# Tuning a minibinder against a bacterial Ig-like domain

Our target is a bacterial Ig-like domain-containing protein from Planococcaceae.

Target sequence: MNYRKLIGLLMISTLSLTACIGQDPTTLEKESAFNDLPSEFQKQGAAVRISSEQETYSLPIEQIHLVIENSGSKEIGFSAAIYLEKLEEDDWYQIPYKNLGFTDAEIGIAVGETYIDEVPIDMLHYQLQEGTYRIMKSFHTGSARKMLAAEFEIE

Starting minibinder: MPERYTVKIKVEDKEVEIELEVLDNNKIRLKSKLPKPIPGAKYKVIIYPETPEYLSGSKDLVPPELLKNIVWNLKKLLRGPKGLEVEVKPR

The two are predicted to dock like this:
């Protein structure tokens, strides 16, 4: 193999590797296990409300936060797990993470506390686009568990 | 085999050492109790790989994506600290 051919092959390989480093998928494949989800839960003195910190974001996005308010008379529990879904053609689709795994360790929010939770957008295996999204998180009090969602838009 | 990490957590004038494991599915398992979170505090965290891997041509003691995973979970468990300084050291 002559020197000129080797240089050309190396240049092509280098360009291909560089292009692949910056690309996340632009399509979603797995439908949500949930249809519509509430943004609040109240039962027997326990009450929690969630919302997206911003109703609308513009690309590029640096941070997406979930606001969690314990407005009840009991402590509310949750874990590190937090999920993002996108609305496509009237159905919700799951946005996968690259390599993120969650601890099961419990986090509690006290009565009257507001907790700000971060969506790990830099670990998503998906290129965020304009559209309708929801942040999902499961909460519990005693033995009861409830999945809640907070919707937002990317424009 | 799970990858093991010792984490030294410093906040104010206190220091606690914990152990965690990273499972094959990237799930993080705590082997110790975390210190009680201090709202608005700044934390310093030193991560020690139990079985250091010397990458050929690399100085990384922990793969970057795995480090992101560990740090994200620690931030969550420390209740979103005001600041989290992270350092990785060999044993």

Every structure here is a model, and each effect on binding comes from a computed assessment of the interface, not from an experiment.

## 1. Positions 30 and 77

We begin with two binder mutations, Leu30 to Val and Leu77 to Phe, and the design comes out behind in the prediction. Strand position 30 only grazes the target either way. On the helix, Leu77 rests against the target's Thr103 and Ile107, whereas Phe finds no lasting partner. The binder's Asn26 also loses its hold on target Asn99. We keep the starting design as our incumbent.

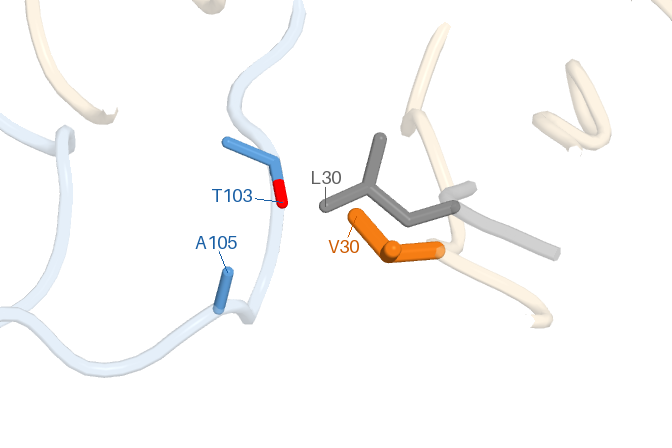
Leu30 to Val near target Thr103 and Ala105, with the old side chain gray, the new one orange and target residues blue. These views use one predicted model apiece and draw its polar contacts as dashes; a bond that most other predictions lack is treated as absent in the text.

## 2. Positions 27 and 72

With Lys27 to Asn and Trp72 to Phe, predicted binding is stronger. Lys27 only brushed the target's loop, but Asn hydrogen-bonds to the backbone of Phe102 there, and the binder's Ile28 gains a backbone-to-backbone bond with that same residue. On the helix, Phe72 gives up target Ala80 and Ile82 while keeping Leu100, Phe102 and Pro120. We cannot divide the credit, and both mutations carry forward.

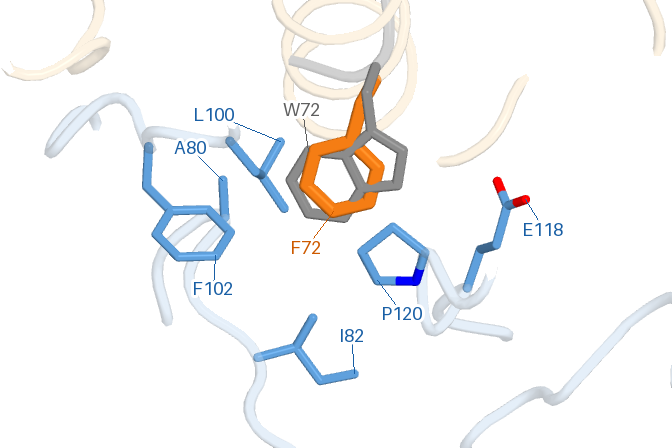
Trp72 to Phe among target Ala80, Ile82, Leu100, Phe102 and Pro120.

## 3. Position 3

Glu3 to Leu is predicted to boost binding. Neither side chain, on the binder's first strand, stays in touch with the target, so the contacts offer no explanation. Leu3 joins the incumbent.

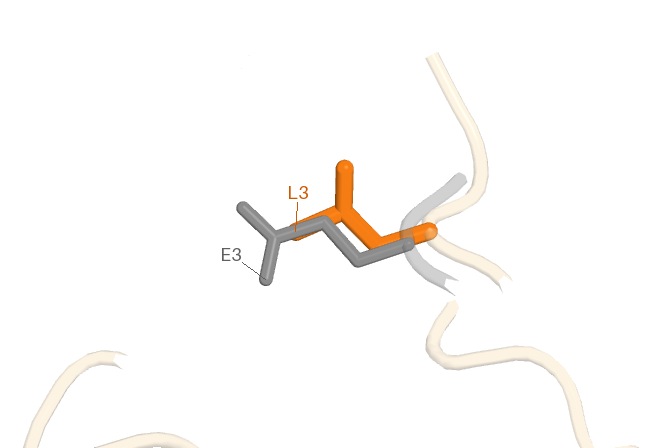
Glu3 to Leu, with no target residue near enough to draw.

## 4. Position 24

Asp24 to Glu leaves predicted binding about the same. This binder loop residue keeps its charge and engages the target at neither length. The incumbent stays.

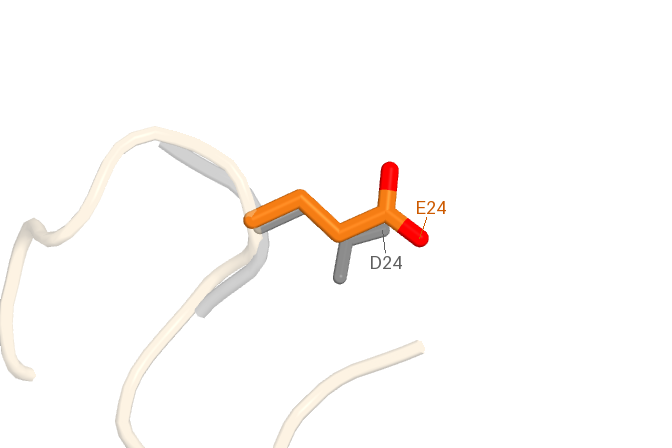
Asp24 to Glu, with no target residue close enough to show.

## 5. Position 77

Now take Leu77 to Phe alone, and predicted binding is weaker. Leucine touches target Thr103, and the ring reaches Ala105 and Ile107 as well. So more contact need not help. Perhaps the bulky ring suits this spot poorly, though the contacts do not show why. We retain Leu77.

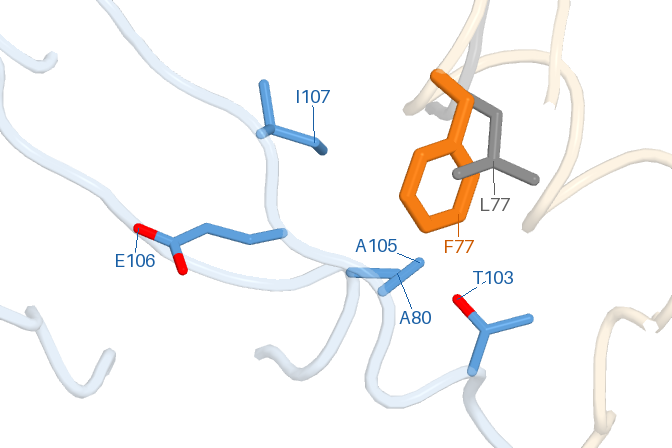
Leu77 to Phe near target Thr103, Ala105 and Ile107, with the old binder laid onto the new pose.

## 6. Position 27

Asn27 to Phe is predicted to diminish binding. The ring lies along target Phe102, Thr103 and Asp104, but it cannot make asparagine's hydrogen bond to the Phe102 backbone. That suggests a polar partner is worth more here than added nonpolar surface. Asn27 stays.

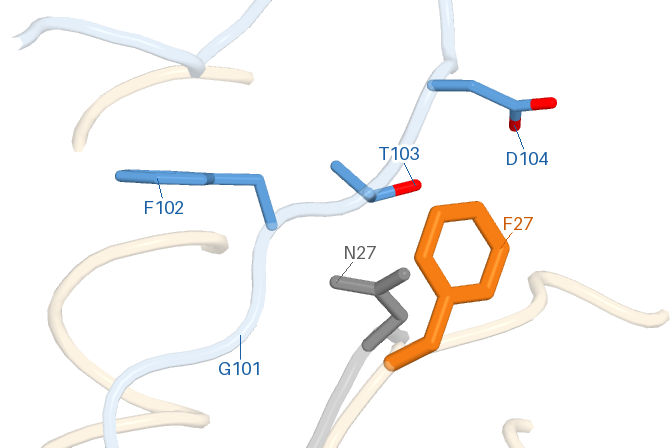
Asn27 to Phe beside target Gly101, Phe102, Thr103 and Asp104.

## 7. Positions 24, 76 and 79

Combine Asp24 to Glu, Lys76 to Gln and Arg79 to Lys, and the design comes out ahead in the prediction. Glu24 still makes no lasting contact and changed little alone, which points us toward the other two.

Look at helix position 76. Lysine formed a salt bridge with target Asp117 and hydrogen bonds with Tyr115 and Glu118, but sat near the target's positive Lys137. Glutamine trades these for a hydrogen bond to Asp117, still touches Ala80, and may relieve the repulsion.

In the following loop, Lys79 preserves arginine's salt bridge to target Glu113, its bond to the Gly108 backbone and its contact with Tyr115, and adds Ile107. Either mutation could be responsible, and all three enter the incumbent.

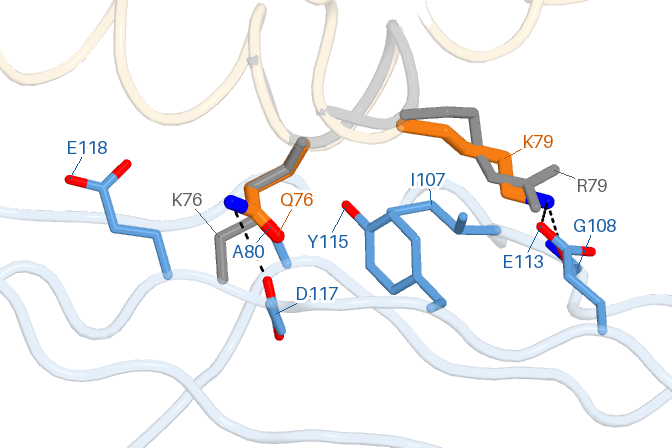
Lys76 to Gln and Arg79 to Lys, with target Ala80, Ile107, Gly108, Glu113, Tyr115 and Asp117.

## 8. Position 73

For Asn73 to Phe, predicted binding is much weaker. From the helix, asparagine hydrogen-bonds to the backbone of target Gly101 and Thr103 and leans against Phe102. A phenyl ring cannot supply those bonds, which is a likely cause, but the new complex is too uncertain for us to read its contacts. We keep Asn73.

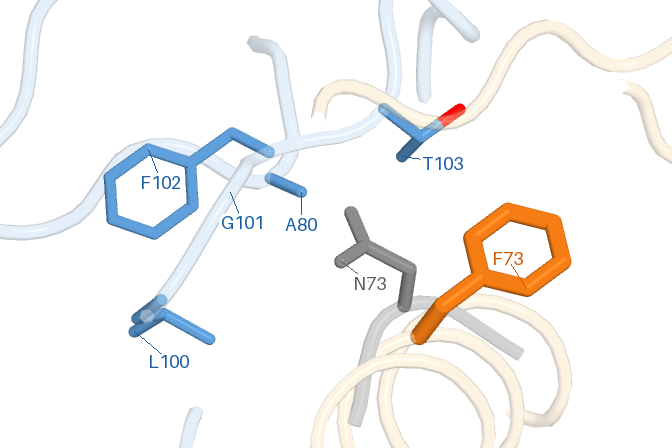
Asn73 to Phe near target Gly101, Phe102 and Thr103.

## 9. Positions 65 and 77

Glu65 to Asp together with Leu77 to Ile finishes about level in the prediction. On the helix, Glu65 only skimmed target Asn99 and Met123, while the shorter aspartate hydrogen-bonds to Asn99. Meanwhile, isoleucine meets target Thr103 more lightly than leucine did. These effects may cancel, or both may be small. Neither mutation is adopted.

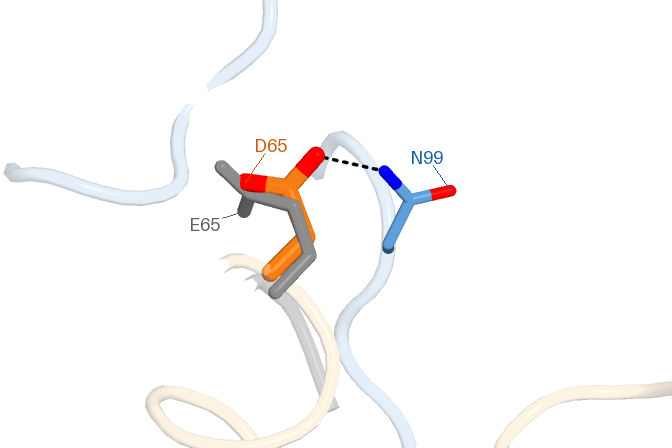
Glu65 to Asp beside target Asn99.

## 10. Positions 26 and 72

Pairing Asn26 to Val with Phe72 to Trp is predicted to diminish binding. Valine still touches target Asn99 but loses the hydrogen bond to its backbone. Tryptophan spreads farther, adding target Ala80, Ile82 and Met123, yet the binder's Lys68 loses Met123 and its Gln76 loses the bond to Asp117. The larger ring may disturb its neighbors, although valine could equally be the cause. The incumbent holds.

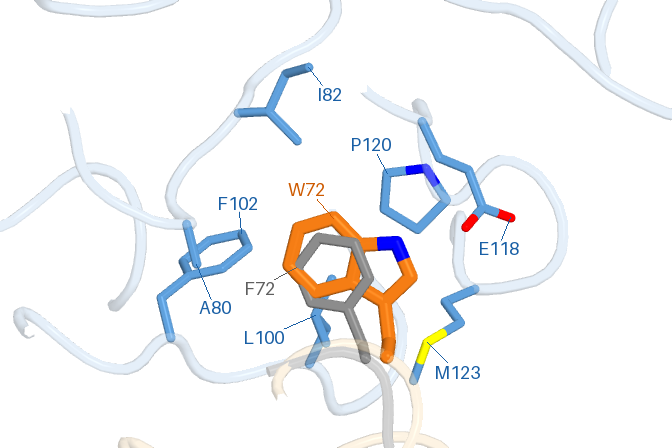
Phe72 to Trp among target Ala80, Ile82, Leu100, Phe102, Pro120 and Met123.

## 11. Positions 31, 42 and 65

With Lys31 to Leu, Lys42 to Glu and Glu65 to Asp, predicted binding is essentially unchanged. Loop position 31 and strand position 42 have no regular target partners before or after. Asp65 again hydrogen-bonds to target Asn99, again without an evident net gain. We carry none of these forward.

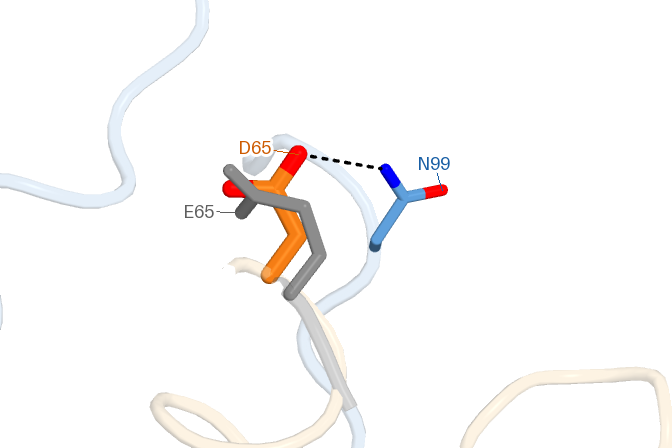
Glu65 to Asp next to target Asn99.

## 12. Positions 5 and 77

Tyr5 to Phe plus Leu77 to Ile comes out ahead in the prediction. Position 5, on the first strand, does not engage the target with either ring. Ile77 exchanges leucine's firmer contact with target Thr103 for light touches on Thr103, Ala105 and Ile107, and the binder's Asn26 picks up target Leu100. Remember that Ile77 brought no net gain alongside Asp65, so the source of this improvement is unclear. Both mutations join the incumbent.

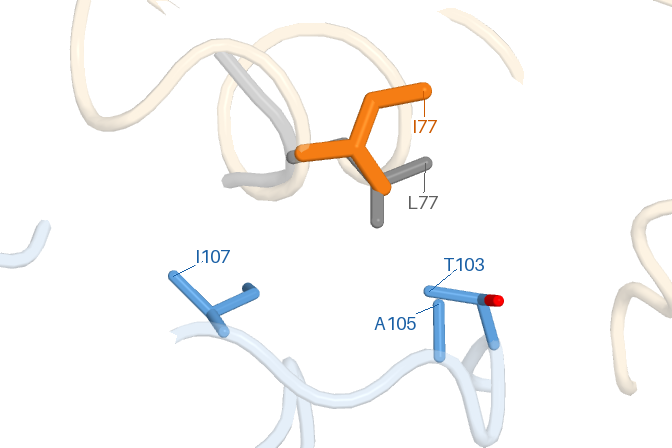
Leu77 to Ile near target Thr103, Ala105 and Ile107, with the old binder superimposed on the new pose.

## 13. Positions 69 and 79

After Asn69 to Leu and Lys79 to Tyr, the design comes out far behind in the prediction. On the helix, leucine stays against target Leu100 but cannot keep asparagine's hydrogen bond to the Gly101 backbone. Tyrosine retains target Ile107, Gly108 and Tyr115 but forfeits the salt bridge to Glu113. Either polar loss could be costly, and we keep the incumbent.

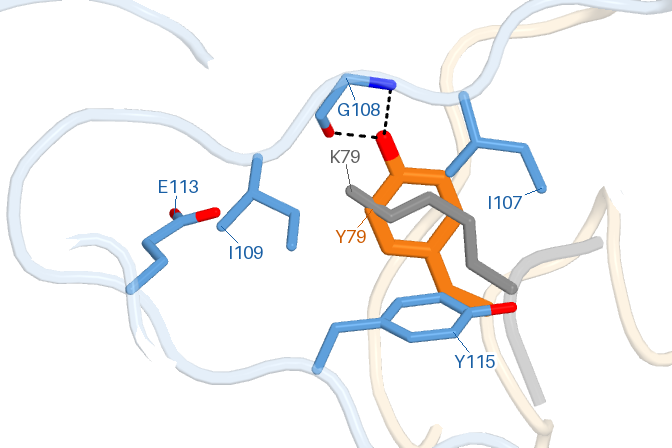
Lys79 to Tyr near target Ile107, Gly108, Glu113 and Tyr115.

## 14. Position 72

Phe72 to Met is predicted to diminish binding sharply. Methionine keeps target Pro120 but loses Leu100 and Phe102, and a new bond from the binder's Gln76 to the backbone of target Ala80 does not compensate. Being hydrophobic is apparently not enough: this patch seems to need a broad, flat ring. Phe72 remains.

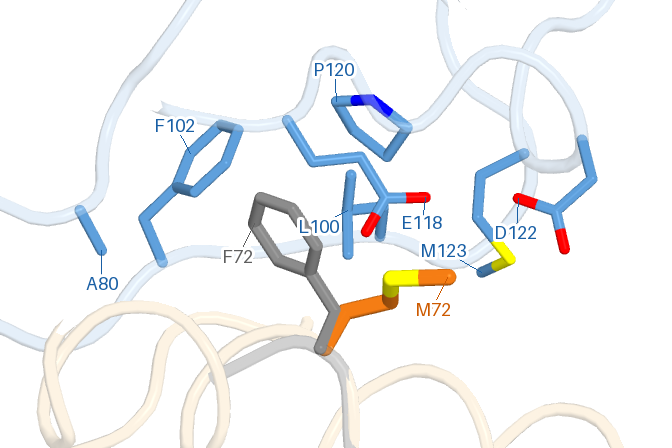
Phe72 to Met near target Leu100, Phe102 and Pro120.

## 15. Positions 3, 52 and 73

With Leu3 to Phe, Pro52 to Ala and Asn73 to Gln, predicted binding is far weaker. No reliable arrangement emerges, so we cannot describe new contacts. Leu3 and the loop residue Pro52 had no lasting target partners, making position 73 the natural suspect. Glutamine's extra carbon may misplace the amide that bonded to target Gly101 and Thr103, though the other mutations could matter too. The incumbent stands.

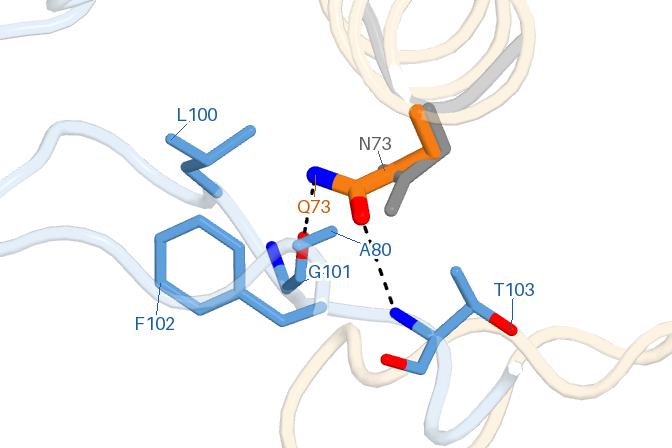
Asn73 to Gln near target Gly101, Phe102 and Thr103.

## What this target wants

Our best binder is design 12, whose predicted binding is far stronger than the start's, with a confidently modelled interface. It carries Leu3, Phe5, Glu24, Asn27, Phe72, Gln76, Ile77 and Lys79.

Final sequence: MPLRFTVKIKVEDKEVEIELEVLENNNIRLKSKLPKPIPGAKYKVIIYPETPEYLSGSKDLVPPELLKNIVFNLKQILKGPKGLEVEVKPR

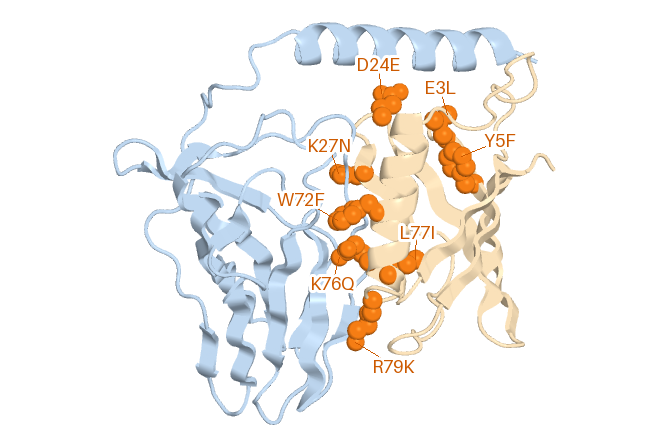
The final complex, with the target pale blue, the binder pale orange and side chains that differ from the start as orange spheres.

So what do the predictions favor? First, compact polar partners for the backbone of the target's loop: binder Asn27, Asn69 and Asn73 bond to Phe102, Gly101 and Thr103, supported by the backbone of Ile28, while Asn26 lies against the loop nearby. Second, an aromatic ring at binder position 72 over target Leu100, Phe102 and Pro120, with phenylalanine appearing sufficient. Third, a neutral hydrogen-bonding residue at 76 facing target Asp117 and a positive charge at 79 facing Glu113, although that evidence comes from combined mutations.

The predictions favor keeping position 77 aliphatic, and avoiding phenylalanine at 27, 73 or 77 and methionine at 72. Above all, they argue against trading hydrogen bonds to the target's loop for extra hydrophobic bulk.